Q: What is the target, and where does the binder sit?

A: It is the C2 tensin-type domain of human cyclin-G-associated kinase. The site spans strands, loops and a helical stretch. Every structure and outcome here is computed, with nothing measured in a laboratory.

Q: The target sequence is: SKPILVRAVVMTPVPLFSKQRSGCRPFCEVYVGDERVASTSQEYDKMRDFKIEDGKAVIPLGVTVQGDVLIVIYHARSTLGGRLQAKMASMKMFQIQFHTGFVPRNATTVKFAKYDLDACDIQEKYPDLFQVNLEVEVE

The starting minibinder, 81 residues long, is: MITLRGPGGVRIEVDNPDDDRPGIVRVYPPDSDEPQEFETSLKPRIRILPDKIYIQLSILRYLRIRKVNGRWKVTLIRVEV

Here is the predicted structure of the unmutated complex.
Amino acid sequence: SKPILVRAVVMTPVPLFSKQRSGCRPFCEVYVGDERVASTSQEYDKMRDFKIEDGKAVIPLGVTVQGDVLIVIYHARSTLGGRLQAKMASMKMFQIQFHTGFVPRNATTVKFAKYDLDACDIQEKYPDLFQVNLEVEVE
Amino acid sequence: MITLRGPGGVRIEVDNPDDDRPGIVRVYPPDSDEPQEFETSLKPRIRILPDKIYIQLSILRYLRIRKVNGRWKVTLIRVEV
Repeated sequence: SKPILVRAVVMTPVPLFSKQRSGCRPFCEVYVGDERVASTSQEYDKMRDFKIEDGKAVIPLGVTVQGDVLIVIYHARSTLGGRLQAKMASMKMFQIQFHTGFVPRNATTVKFAKYDLDACDIQEKYPDLFQVNLEVEVE
Repeated sequence: MITLRGPGGVRIEVDNPDDDRPGIVRVYPPDSDEPQEFETSLKPRIRILPDKIYIQLSILRYLRIRKVNGRWKVTLIRVEV
């Protein structure tokens, strides 16, 4: 199958994982087979916090993948007030999985509707029209 | 019609499309005769892996079938150009 550059994970509208259900601070990990090939995890304050008013939450990537691909999306939380330590906890939001062999050469987007996500609490955290788009370029 | 076996006892039936009708893919969970059905617009390409199955329905749509929380779940993956 052909390699695919994953440029971004786009969540529309913003999922409600913050304590006040106002948005999320997302990051992701990308796996091919059992190997993690990318992570966007950083220090808590360096990861972008998206509010529902932003309209979408975007995780930029720049990873080339081939084969059976798993992307796990997390929400970052600061631990115990956060101001004493730059420590972070995470909560798994959902995961998506696709195979590059089924993505045609001129594809720009791989799409997952709300109910196609692998998430435990899909009804509580996600707006009704929630979707996830992978922005891609087939190499 | 073609019948294929997947992981965990999942069964797949494929009736290819012709000039008169769309094709059909039937996905049977283990030990069940009640399938989920999906129309196809082409002869499906199918990839069977140890823990999941991918099935093409059209140039821009395909299925992923795998076990999630103890149940076999069918997920539709859509592609845009």

How do they meet?

A: Binder residues gather around target Phe102, while the binder's last strand pairs with the target's Thr108 to Lys111. This design is the current lead until a variant improves on it.

Q: Is a binder with valine in place of Tyr62, aspartate in place of Glu80 and histidine in place of Val81 worse?

A: Yes, it is predicted to be far worse. Originally these positions touch target His99, Phe102, Asn106 and the paired strand. The variant cannot be placed reliably, so contacts cannot assign blame.

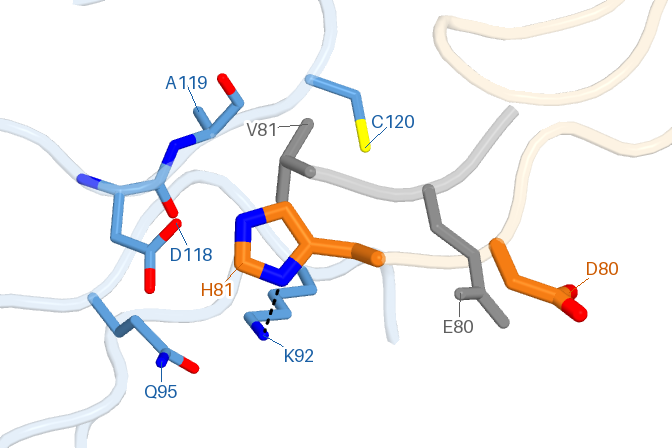
Substitutions to His81 and Asp80 near target Asp118 and Cys120, with the old binder overlaid on the new pose (old side chains gray, new orange, target blue). Here and below, any dashes link polar atoms that lie close in one sampled model; the description keeps to bonds found in a majority of the models.

Q: Does threonine in place of Lys52, with histidine in place of Tyr54 and leucine in place of Val79, lose or gain affinity?

A: Predicted affinity falls sharply. Leu79 finds nonpolar neighbours, but Lys52's salt bridge and Tyr54's hydrogen bond to target Asp68 disappear, as does Tyr54's contact with target Phe98. Those losses plausibly matter, though none is isolated.

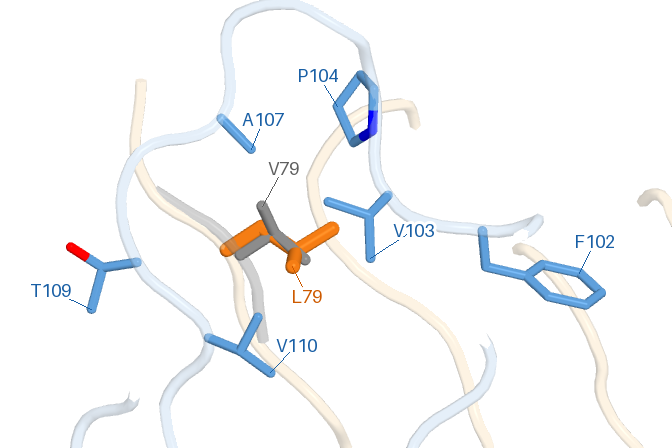
Leucine in place of Val79, beside target Val103, Pro104 and Val110.

Q: Is binding preserved, improved or reduced with leucine in place of Arg47, serine in place of Thr75 and isoleucine in place of Val79?

A: Predicted binding improves, and all three carry forward. Leu47 lies against target His99 instead of hydrogen bonding to it, Ser75 adds a hydrogen bond to target Asp116's backbone, and the larger Ile79 reaches target Val110. Any of these could contribute.

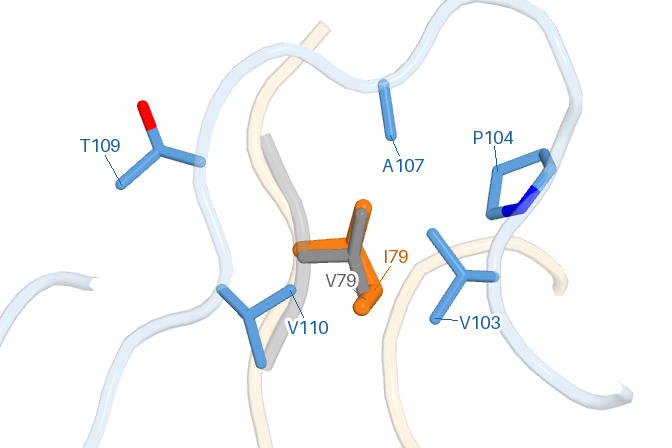
Isoleucine in place of Val79, beside target Pro104, Ala107 and Val110.

Q: Is valine in place of Tyr62, alone, worse than the current lead?

A: No, it is predicted to be slightly better, and it is kept. Valine gives up tyrosine's hydrogen bond to target His99's backbone but still meets target Phe102, suggesting that a compact nonpolar contact suffices.

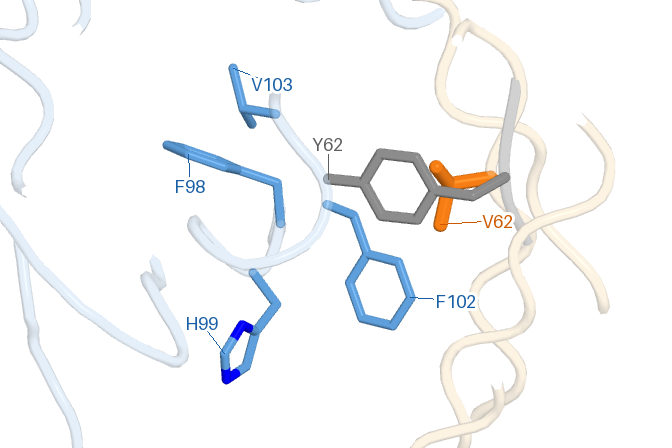
Valine in place of Tyr62, beside target His99 and Phe102.

Q: Does tryptophan in place of Ile59 lose or gain affinity?

A: Neither, by prediction, so isoleucine stays. The larger ring keeps this loop against target Pro104 and extends to Asn106, without evident benefit.

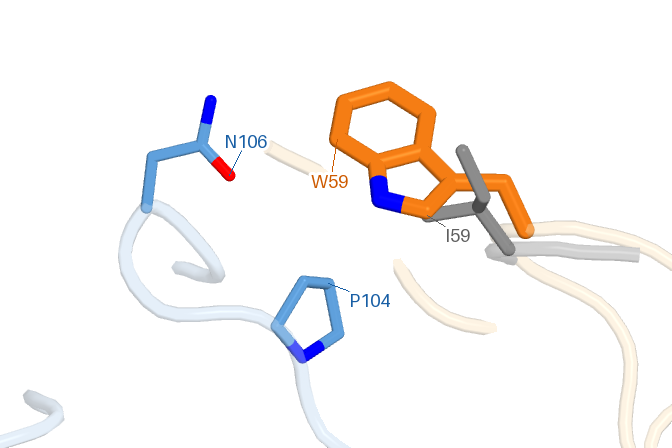
Tryptophan in place of Ile59, beside target Pro104 and Asn106.

Q: How does binding fare with glutamate in place of Arg45, arginine in place of Lys52 and glutamate in place of Arg78?

A: Predicted binding is greatly reduced. Glu45 loses arginine's hydrogen bond to target Gly101's backbone and only grazes target Phe102. Arg52 retains the salt bridge to target Asp68, and Glu78 the backbone pairing with target Lys111. Suspicion falls on position 45, since a carboxylate cannot donate hydrogen bonds.

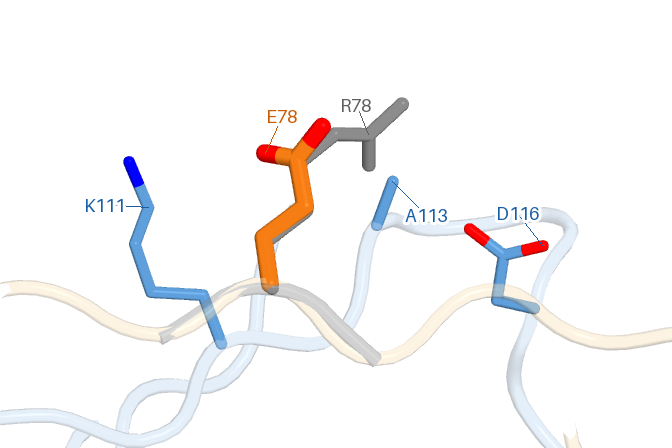
Glutamate in place of Arg78, beside target Lys111, Ala113 and Asp116.

Q: Is glutamate in place of Arg78 worse by itself?

A: No, it is predicted to be equivalent, and arginine stays. Pairing with target Lys111 uses the backbone and survives the charge reversal. The preceding loss therefore probably involves position 45, position 52 or the combination.

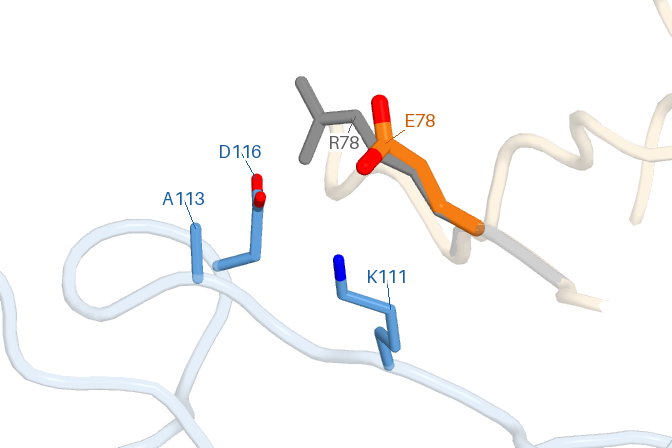
Glutamate alone in place of Arg78, near target Lys111 and Asp116.

Q: Does threonine in place of Arg64 cost or add affinity?

A: Computed affinity holds level. This strand position loses its salt bridge to target Asp118 and most of its contact with target Gln97. New hydrogen bonds from binder Lys52 and Tyr54 may compensate.

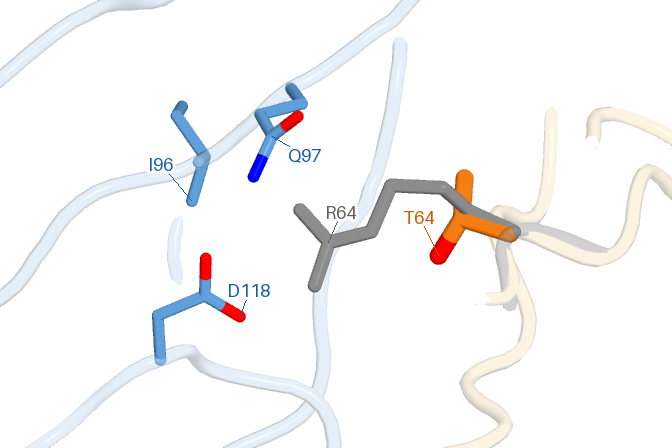
Threonine in place of Arg64, near target Gln97 and Asp118.

Q: Is binding preserved, improved or reduced with arginine in place of Leu76?

A: It is preserved in the prediction. This last-strand residue keeps its backbone hydrogen bond to target Asp116. Arginine also rests against that aspartate, but forms no salt bridge.

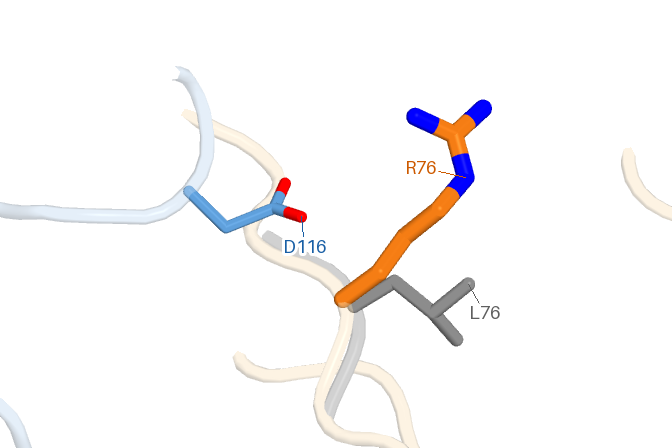
Arginine in place of Leu76, beside target Asp116.

Q: Is asparagine in place of Leu60 worse?

A: No, predicted binding is about the same. This loop leucine only brushes target Pro104, so there is apparently little to lose when asparagine makes no lasting contact.

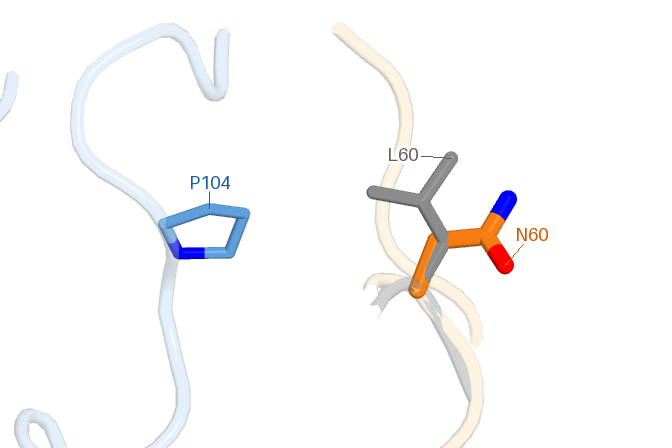
Asparagine in place of Leu60, near target Pro104.

Q: Does tryptophan in place of Leu76 lose or gain affinity?

A: It loses a little predicted affinity. Its backbone bond to target Asp116 persists, but binder Lys73 and Ser75 lose hydrogen bonds to the target backbone at Leu117 and Asp116. The bulky ring may unsettle its neighbours.

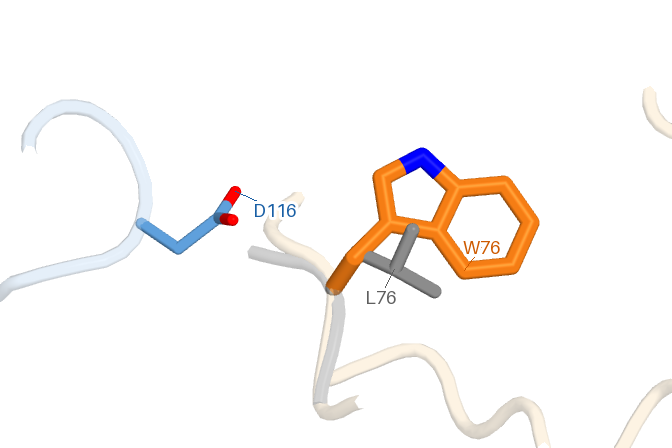
Tryptophan in place of Leu76, beside target Asp116.

Q: What happens to binding with tyrosine in place of Arg78?

A: Modelled binding is preserved, leaving the current lead unchanged. As with glutamate, backbone pairing with target Lys111 holds, so the side chain seems secondary.

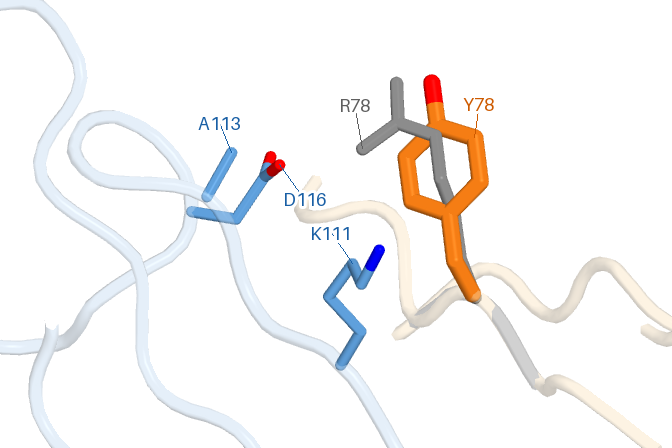
Tyrosine in place of Arg78, near target Lys111, Ala113 and Asp116.

Q: Is histidine in place of Arg64 worse?

A: No, it is predicted to be slightly better, and this becomes the current lead. Histidine trades the salt bridge with target Asp118 for a hydrogen bond to target Gln97, while binder Arg66 gains one to target Asp116's backbone. Given threonine's neutral result, the charge looks dispensable, and engaging the glutamine may help.

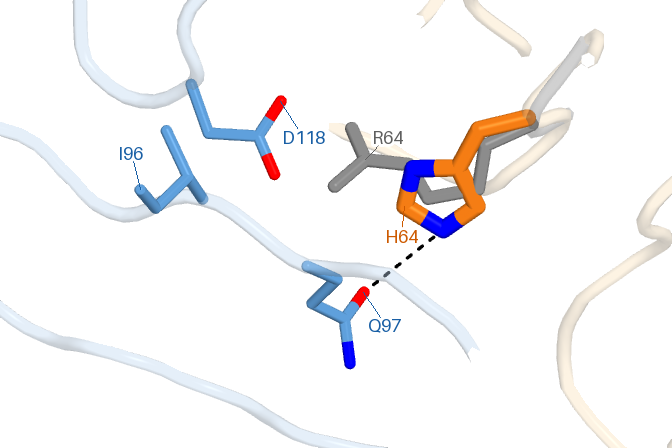
Histidine in place of Arg64, near target Gln97 and Asp118.

Q: Does tyrosine in place of Ile79 raise or lower affinity?

A: Neither is predicted. Beyond target Pro104, the ring reaches target Phe102, Val103 and Val110, but binder Glu80 loses a hydrogen bond to target Thr108. Broader contact need not mean a better design.

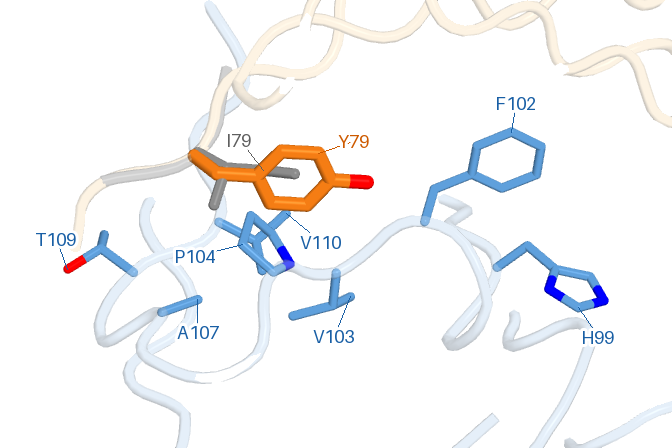
Tyrosine in place of Ile79, among target Phe102, Val103, Pro104 and Val110.

Q: Is binding preserved, improved or reduced with tyrosine back in place of Val62?

A: Predicted binding is reduced, so valine stays. The hydrogen bond to target His99's backbone returns, while binder Tyr54 loses its packing against target Asp68. Both direct comparisons favor valine, perhaps because the smaller residue fits better beside target Phe102.

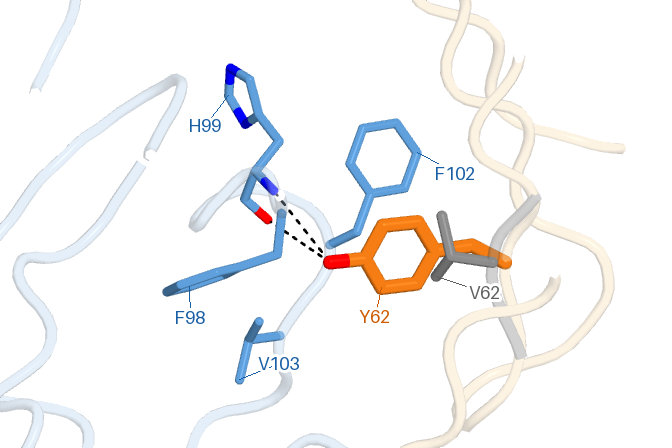
Tyrosine in place of Val62, beside target His99 and Phe102.

Q: Is asparagine in place of Leu76 worse than the current lead?

A: No, they are predicted to be equivalent. Leucine now only skims target Lys111 and Asp116, whereas asparagine hydrogen bonds to that aspartate. Contacts lost by binder Lys73 and Glu80 may offset this.

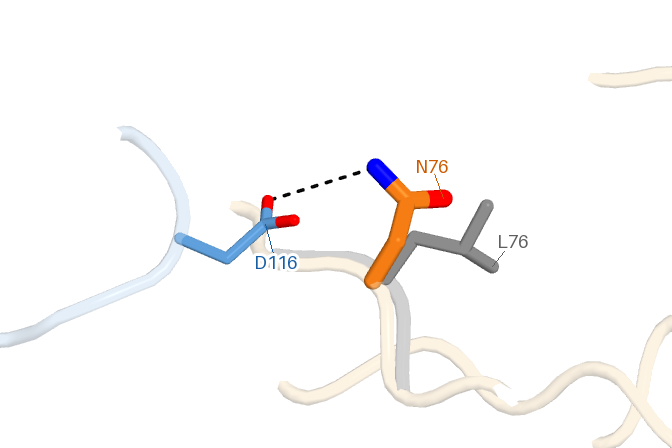
Asparagine in place of Leu76, beside target Asp116.

Q: Does glutamate in place of Ile59 lose or gain affinity?

A: Expected affinity is about the same. Like isoleucine and tryptophan, glutamate leans on target Pro104, suggesting a tolerant loop position.

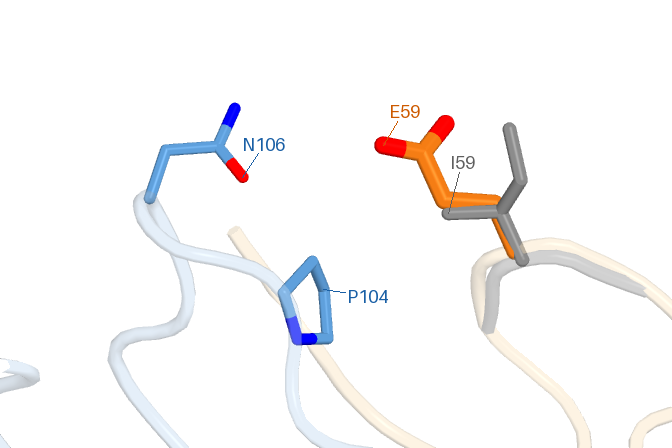
Glutamate in place of Ile59, near target Pro104 and Asn106.

Q: Which design is best overall?

A: The one carrying Leu47, Val62, His64, Ser75 and Ile79. It is predicted to bind far better than the start, with a confidently modelled interface.

Its sequence is: MITLRGPGGVRIEVDNPDDDRPGIVRVYPPDSDEPQEFETSLKPRILILPDKIYIQLSILRVLHIRKVNGRWKVSLIRIEV

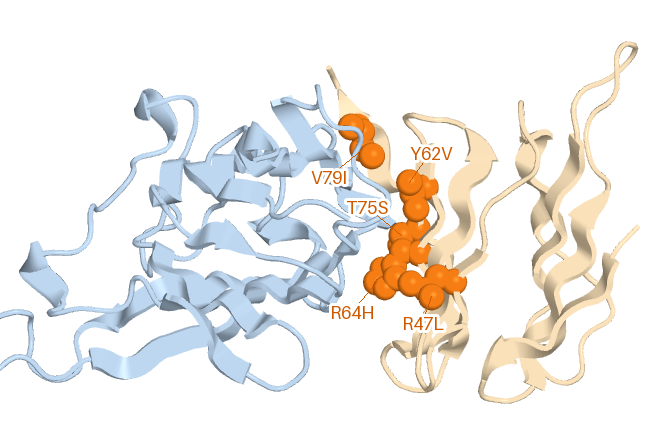
The final complex, with the target pale blue, the binder pale orange and side chains that differ from the start as orange spheres.

Q: What does this target want from a binder?

A: Around target Phe102, the predictions favor compact valine at binder position 62 over tyrosine, alongside nonpolar Leu47, aromatic Tyr54 and the hydrogen bond donor Arg45. They also favor polar partners: binder Lys52 and Tyr54 for target Asp68, and binder His64 for target Gln97.

Along the last strand, they favor keeping the backbone pairing of binder residues 78 and 80, with small, polar Ser75 by target Asp116, nonpolar Ile77 against target Phe98 and Phe112, and Ile79 by target Pro104. Support for the choices at 45, 47, 52, 54, 75 and 80 comes only from grouped substitutions, and for Ile77 only from the structure.

Binder positions 59, 60 and 78 tolerate the alternatives tried, and 79 accepts tyrosine. The predictions disfavor tryptophan at 76, mildly, and strongly disfavor the combinations that strip the polar contacts from target Asp68 or Gly101.